# Fitting a nanobody to a DUF7768 domain-containing protein

The starting design is a 121-residue nanobody that rests its three CDR loops and part of its framework against a helical face and neighbouring strand of its target, a DUF7768 domain-containing protein from Bacillota.

Target sequence: MGLKKVYIVHPLRGDIHNNEQKIARVCRDIADNRPDILPLSPVLAFDFFDPDTEPVEAMQYCLELLACTDEVWVYNQWWKSEGCQAEICFAGCRGIPIRFMGPGMGSGE

Starting design: EVQLVESGGRLVRTGGSLRLSCAASGFISGIELTGWFRQAPGKEREVVAAISSRDGSAWHADFVKGRFTISRDNAKNTVYLQMNSLKPEDTAVYYCAALMETPDGGYYFYWGQGTQVTVSS

Folding the sequences together gives this model.
Amino acid sequence: MGLKKVYIVHPLRGDIHNNEQKIARVCRDIADNRPDILPLSPVLAFDFFDPDTEPVEAMQYCLELLACTDEVWVYNQWWKSEGCQAEICFAGCRGIPIRFMGPGMGSGE
Amino acid sequence: EVQLVESGGRLVRTGGSLRLSCAASGFISGIELTGWFRQAPGKEREVVAAISSRDGSAWHADFVKGRFTISRDNAKNTVYLQMNSLKPEDTAVYYCAALMETPDGGYYFYWGQGTQVTVSS
Repeated sequence: MGLKKVYIVHPLRGDIHNNEQKIARVCRDIADNRPDILPLSPVLAFDFFDPDTEPVEAMQYCLELLACTDEVWVYNQWWKSEGCQAEICFAGCRGIPIRFMGPGMGSGE
Repeated sequence: EVQLVESGGRLVRTGGSLRLSCAASGFISGIELTGWFRQAPGKEREVVAAISSRDGSAWHADFVKGRFTISRDNAKNTVYLQMNSLKPEDTAVYYCAALMETPDGGYYFYWGQGTQVTVSS
């Protein structure tokens, strides 16, 4: 019995440093409180891409990772992020369940 | 409950232009994101473009950048896909879908029935 693979959708661009810290906290909280879940952040996994000059390349990897996951969890002001919009639509296209983790920031269950 | 009705699909020549419309009715205040999708015969459905209901931020797939533009008219509750420089490879059924919050706090895509776009050489 493996872990449930959950793809983490979170804005990055606009404030990369702060968003990376928020994403790390989200993943850490999941690891601490939901040992049945494997949180998969494309931001943390693919931080070797420059988000300002390589967005197409990064998105290709993100969608490949998303396609391998069981569920998508969406955080923060996703509606301001083109990348988040693409990830959400791709999940819809593939029938992968989507959860929004509360209004704004991290107020999930 | 939202209803989505696509229109505007037809036969056009290579290099031509076409504008698709997705009219939303019913419980439209719950729409968070609207997307255009397409499926050619024998191929997987793919994401073409998306637009946020909250601030109008939009995303376009790389294979349509520079040629297709998603937009919305809030007064008409309609989302458009302007398609320029059409190629035979763009031949597909085009679907619109809207992301909606369900009563239990989840989110779900509601799909239209599709409109056929055929690009002839």

Every structure and change in binding here is computed, not measured. Numbering runs sequentially along each chain, without an antibody scheme, and residues are the binder's unless assigned to the target.

Leu33 and Phe109 both lie against target Ile88 and Cys89. CDR2 sits by target Trp79 and Gln85, CDR3 reaches target Phe100, and framework Glu44 forms a salt bridge with target Arg94.

## The CDR2 and CDR3 loops

Suppose S52A/A58T were present. Would the nanobody be predicted to become a poorer binder?

Result: No, a better one, and both swaps are kept. Ser52 only grazes target Trp79 and Gln85, whereas Ala52 settles against that tryptophan. A methyl group may suit the ring better than a hydroxyl does. Position 58 stays marginal, though its share of the gain cannot be separated.

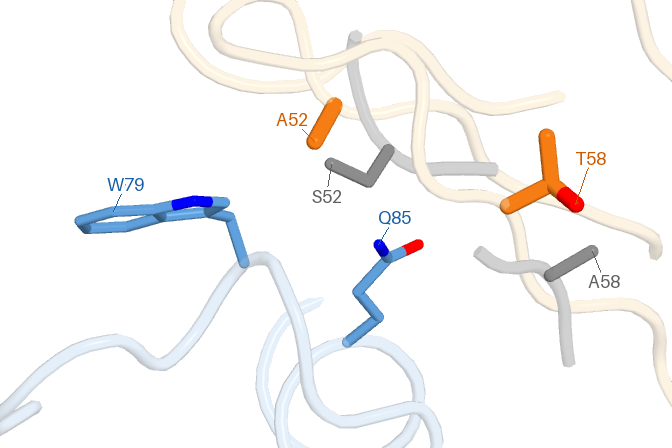
S52A/A58T near target Trp79 and Gln85, with old side chains gray, new ones orange and target residues blue. Each close-up shows one of several predicted models, with close polar atoms joined by dashes; the discussion ignores those that don't recur across predictions.

For predicted binding, is G106S/Y108R an upgrade or a downgrade?

Result: An upgrade, and it becomes the best design so far. Ser106 rests on target Arg99, which glycine hardly reaches, and Asp104 gains a backbone hydrogen bond to the same arginine. Neither Tyr108 nor Arg108 makes steady contact, so position 106 offers the likelier explanation.

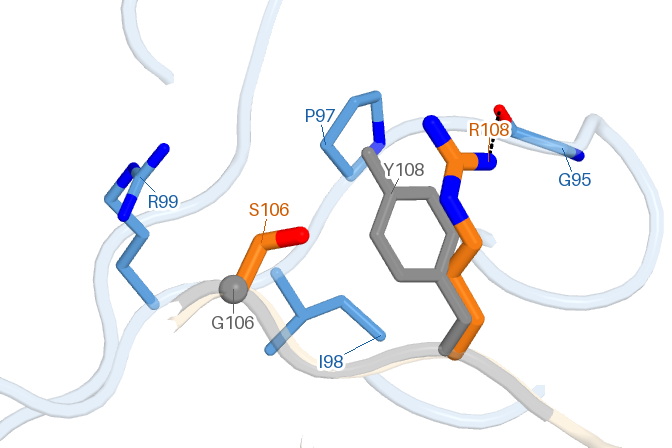
G106S/Y108R beside target Gly95, Pro97, Ile98 and Arg99.

Is A52L/T58A a predicted improvement over the best design so far?

Result: No, it is a large step backward. Leu52 spreads beyond target Trp79 onto target Trp78 and Gln85, while Leu33 loses its hold on target Trp78, Gln85 and Ile88. The larger side chain may crowd Leu33 out. Ala58 makes no lasting contact.

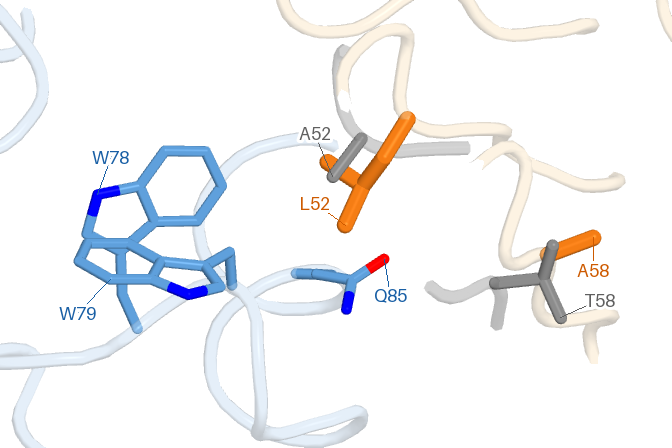
A52L/T58A with target Trp78, Trp79 and Gln85.

If S57N/S106T were the only difference from the best design so far, would computed binding remain the same?

Result: Yes, roughly, and the swaps are not kept. Asn57 adds hydrogen bonds to the backbone of target Trp79 and Lys80, and Thr106 reaches target Pro97. Asp104 loses its bond to target Arg99, so gains and losses may cancel.

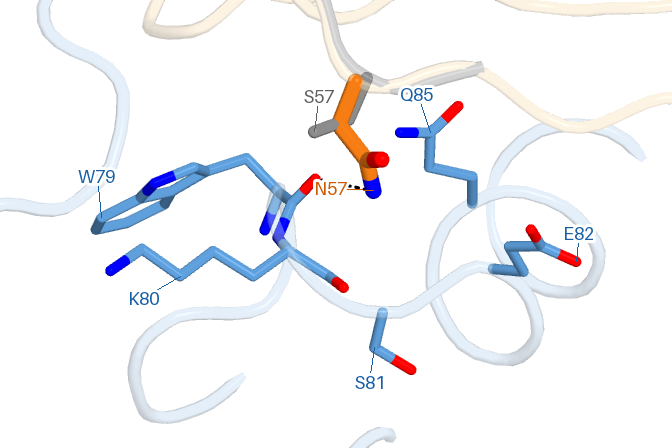
S57N alongside target Trp79, Lys80 and Gln85.

## The hydrophobic contacts and their neighbours

Does L33D/D55G make the nanobody less effective at binding in the model?

Result: Yes, far less effective. The binder adopts a different pose. Where Leu33 covers target Trp78, Gln85 and Ile88, Asp33 instead meets target Cys93 and pairs with target Arg94. Burying a carboxylate on the original, largely nonpolar patch is probably costly. Gly55 also gives up the contact with target Trp79.

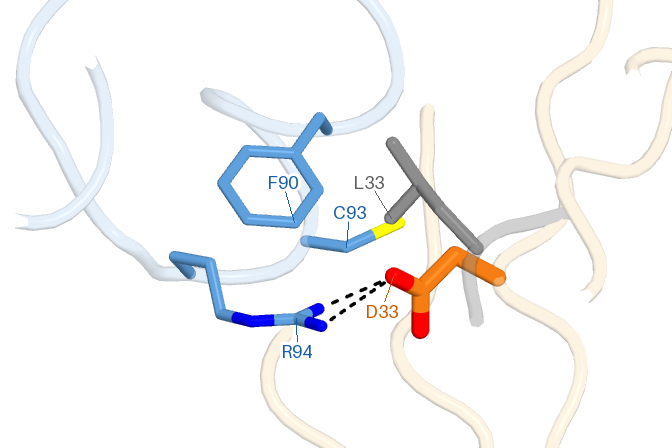
L33D near target Phe90, Cys93 and Arg94, with the old binder laid onto the new pose.

What does L99Y/S106D do to the predicted interaction?

Result: It loosens it greatly. Leu99 touches just target Phe100; Tyr99 also reaches target Ile88 and hydrogen-bonds to the backbone of target Ile98. Tyr107 loses its own backbone bond to that residue, suggesting that Tyr99 displaces it. Asp106 lets go of target Arg99 despite their opposite charges, as does Asp104.

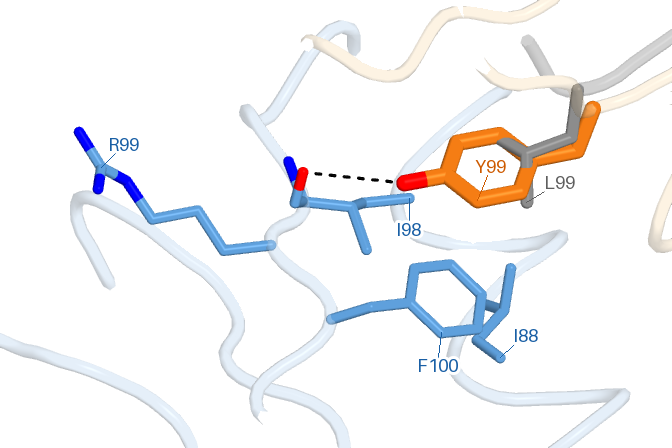
L99Y among target Ile88, Ile98, Arg99 and Phe100.

Suppose A50N/F109P were present. Would the design be expected to bind more poorly?

Result: Yes, much more poorly. Phe109 spans target Ile88, Cys89 and Gly92, but proline reaches only the glycine. Proline also restricts the backbone and lacks an amide hydrogen, which may distort CDR3. Asn50 presses on target Gln85 and Cys89, which alanine only brushes, and could share the blame.

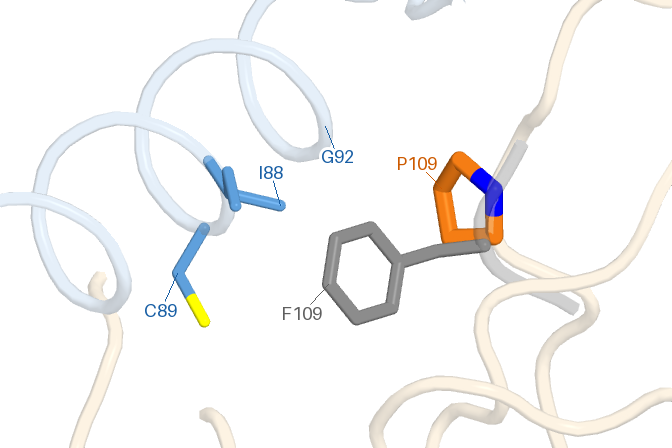
F109P facing target Ile88, Cys89 and Gly92.

Is E32D/G105Y an upgrade or a downgrade for modelled binding?

Result: A downgrade. Asp32 keeps the contact with target Trp78. Tyr105 gains a backbone hydrogen bond with target Phe100, but Ser106 comes away from target Arg99. Glycine's flexibility may help this loop sit well, although the shorter side chain at 32 could also matter.

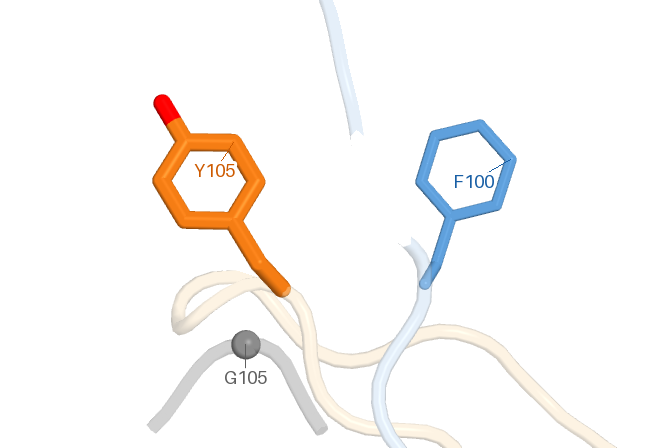
G105Y by target Phe100, with the old binder laid onto the new pose.

## Around the target's helical face

Is W59Y/S106V predicted to improve on the best design so far?

Result: Yes, it is an improvement, and both swaps carry forward. Tyr59 covers target Glu82, Gln85 and Ala86, as tryptophan does. Val106 keeps target Arg99 and adds target Pro97, a plausible partner for a nonpolar side chain. Arg108 also meets that proline, and Lys65 forms a salt bridge with target Glu82, while Asp104 loses its backbone bond. Neither swap can claim the gain alone.

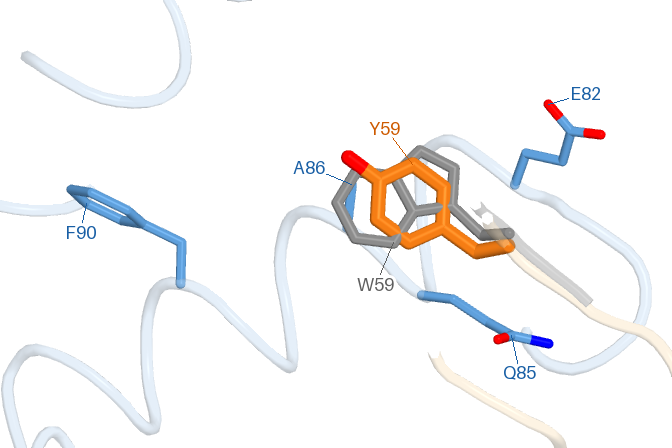
W59Y with target Glu82, Gln85, Ala86 and Phe90.

If L33M/T58Y were the only change, would predicted binding stay the same?

Result: Yes, about the same, so Leu33 and Thr58 remain. Methionine covers target Trp78, Gln85 and Ile88 just as leucine does, suggesting that the patch accepts either nonpolar chain. Tyr58, for all its size, still only skims the target.

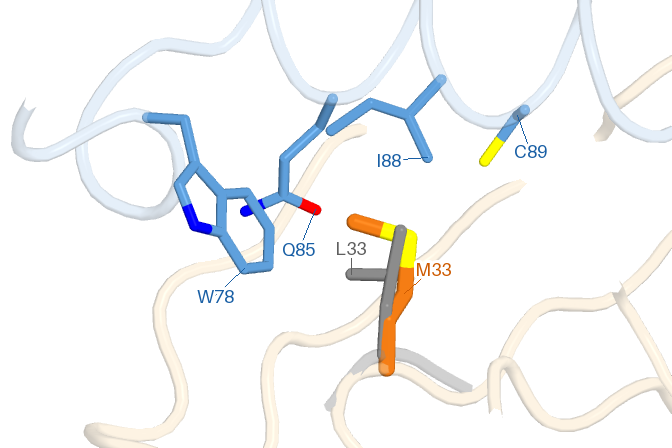
L33M against target Trp78, Gln85, Ile88 and Cys89.

Is A50N/A52W expected to make the binder less effective?

Result: Yes, much less effective. Trp52 extends from target Trp79 to target Trp78, while Leu33 loses target Gln85 and Ile88, and Asp55 loses target Trp79. This resembles the apparent crowding by Leu52. Asn50 makes little contact here, but it appears in two unsuccessful designs and cannot be cleared.

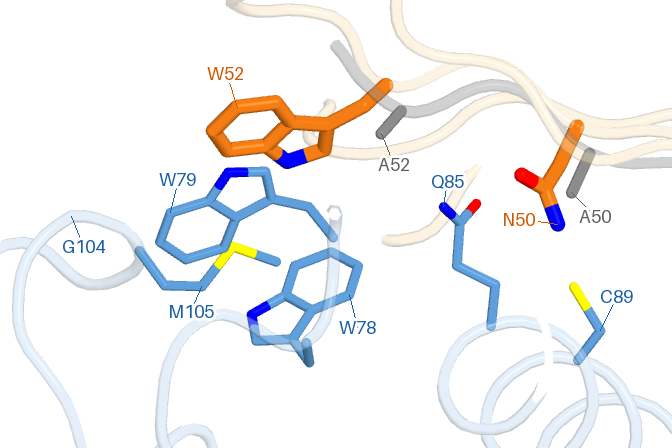
A50N/A52W near target Trp78, Trp79, Gln85 and Cys89.

What does T58I/L99R do to the computed interaction?

Result: It loosens it sharply. No reliable pose emerges, so contacts cannot explain the drop. One possibility is that arginine's charge is unwelcome where Leu99 lies against target Phe100.

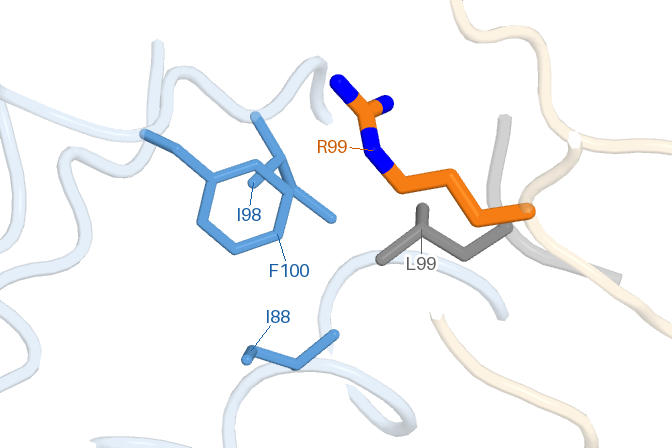
L99R near target Ile88, Ile98 and Phe100, with the variant laid onto the earlier design's pose.

Suppose A50S/T58Y were present. Would the prediction be a poorer binder?

Result: No, one about as good as before, and neither swap is kept. Ser50 turns a faint contact with target Gln85 into a hydrogen bond, Asp55 gains one to target Trp79, and Tyr58 remains peripheral. Such bonds may merely repay the cost of taking polar groups out of water.

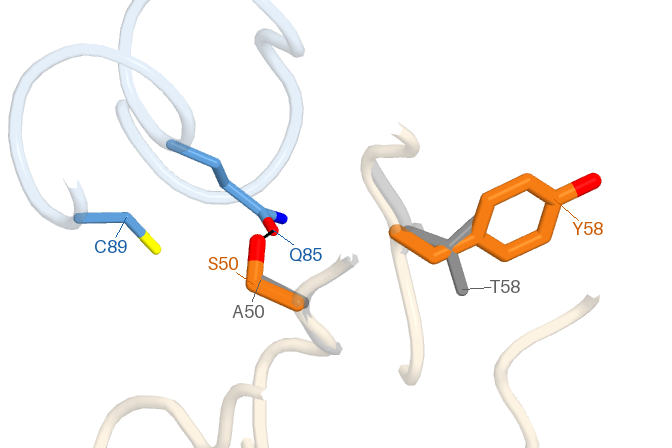
A50S/T58Y beside target Gln85 and Cys89.

For predicted binding, is D55W/F109L an upgrade or a downgrade?

Result: Neither; it is a sideways move and is not adopted. Trp55 trades a salt bridge with target Lys80 for contact with target Trp78. Leu109 loses target Ile88 and Cys89, and Leu33 shifts its contacts toward that cysteine. Pro109 loses the same contacts in a design that fares far worse, so that loss alone is unlikely to decide the outcome, unless Trp55 compensates here.

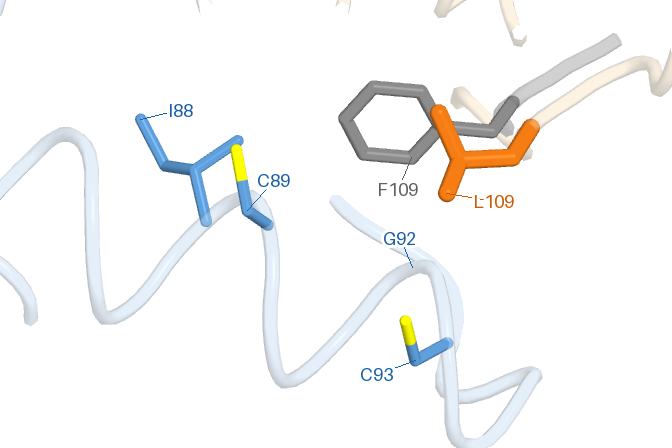
F109L opposite target Ile88, Cys89, Gly92 and Cys93.

## The target's strand and the flanking contacts

Is V106L/Y107W a modelled improvement over the best design so far?

Result: No, it is on par, and the swaps are set aside. Trp107 preserves tyrosine's backbone bond with target Ile98 and its packing against target Ile98 and Phe100. Leu106 keeps valine's contacts and reaches target Glu71, with no evident benefit.

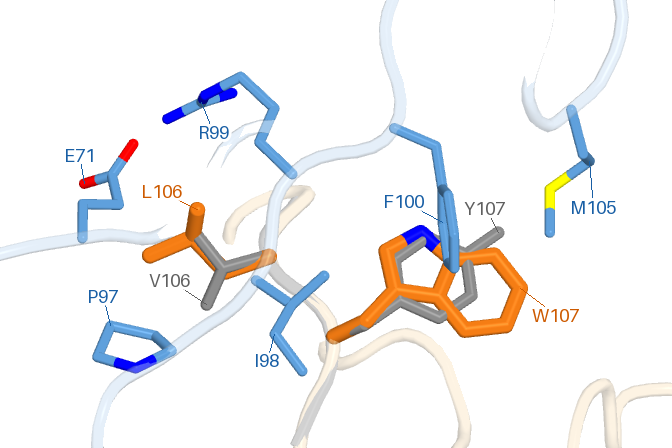
V106L/Y107W along target Glu71, Pro97, Ile98, Arg99 and Phe100.

If E101R/Y107W were the only difference, would binding be expected to remain the same?

Result: Yes, essentially, so the best design so far stands. Trp107 again reproduces tyrosine's contacts. Position 101 has no stable contact with either charge, which may explain why the reversal passes unnoticed.

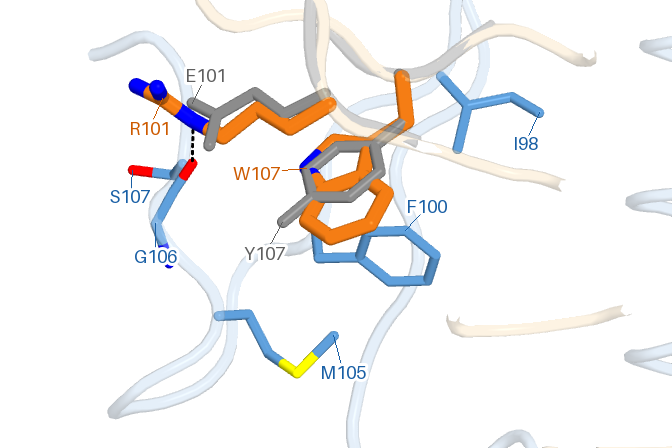
E101R/Y107W with target Ile98, Phe100 and Met105.

Does Y107F/F109R render the binder less effective in the prediction?

Result: Yes, by a wide margin. Phe107 retains the backbone bond and adds target Trp78 and Ile88. Arg109 leaves target Ile88 and Cys89 and hydrogen-bonds to the backbone of target Gly92. Leu99 loses target Phe100, and Val106 and Arg108 lose target Pro97. A charge at 109 may rearrange CDR3, though the missing hydroxyl at 107 could contribute.

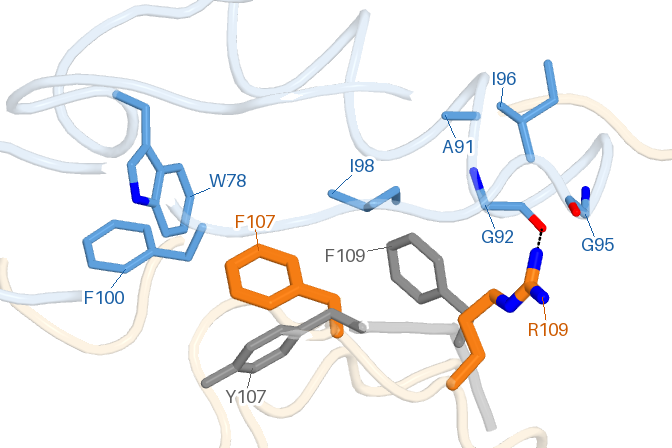
Y107F/F109R among target Trp78, Gly92, Gly95, Ile98 and Phe100.

What does Y59R/R108G do to the modelled interaction?

Result: It loosens it. Arg59 touches the same target residues as tyrosine, but without an aromatic ring. In the best design so far, Arg108 lies on target Pro97 and hydrogen-bonds to the backbone of target Gly95; glycine does neither. Leu33 also slips off target Ile88. Either swap could be responsible.

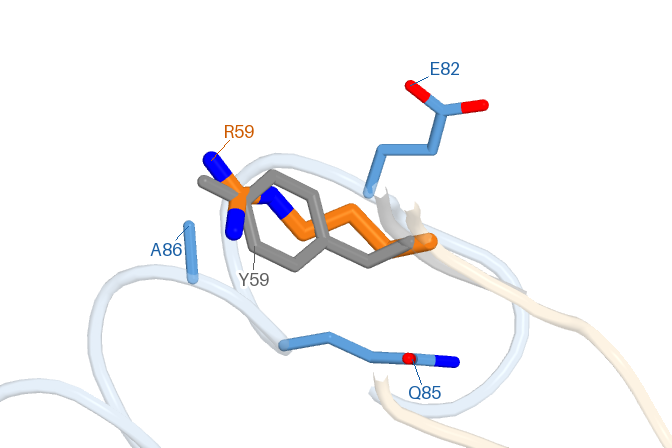
Y59R next to target Glu82, Gln85 and Ala86.

## The whole interface

The best design overall carries S52A/A58T/W59Y/G106V/Y108R. It is predicted to bind far better than the start, and its interface is modelled with confidence.

Final design: EVQLVESGGRLVRTGGSLRLSCAASGFISGIELTGWFRQAPGKEREVVAAIASRDGSTYHADFVKGRFTISRDNAKNTVYLQMNSLKPEDTAVYYCAALMETPDGVYRFYWGQGTQVTVSS

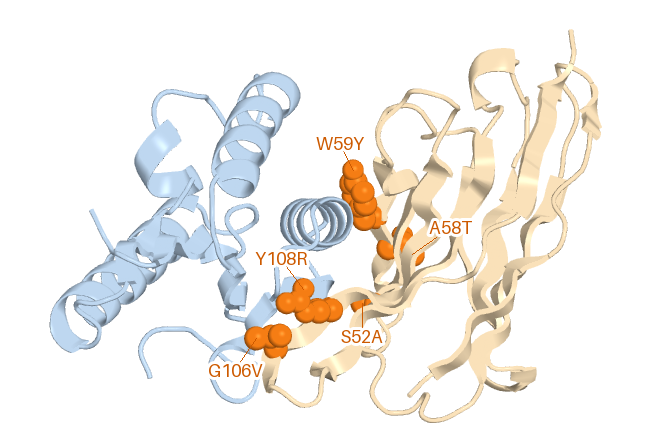
The final complex, with the target pale blue, the binder pale orange and side chains that differ from the start as orange spheres.

Because the swaps come in pairs, preferences at single positions are inferences. On the helical face, the predictions favor nonpolar side chains: leucine or methionine at 33, and phenylalanine, or perhaps leucine, at 109. Nearby they favor small residues, alanine at 52 and alanine or serine at 50, with Tyr59 over target Glu82, Gln85 and Ala86. Phe37 and Val47 cover target Cys89, while Glu44, Asp55 and Lys65 pair with target Arg94, Lys80 and Glu82, respectively.

Along the strand, they favor Leu99 against target Phe100, valine or leucine at 106, tyrosine or tryptophan at 107 with its backbone bonded to target Ile98, and Arg108 by target Pro97. Positions 58 and 101 appear to allow some variety.

The predictions argue against charge at 33, 99 or 109, bulk at 52 and proline at 109, and they cast suspicion on Asn50, Tyr99 and Asp106. Above all, they favor keeping the nonpolar contacts and the backbone pairing in place over adding contacts at their expense.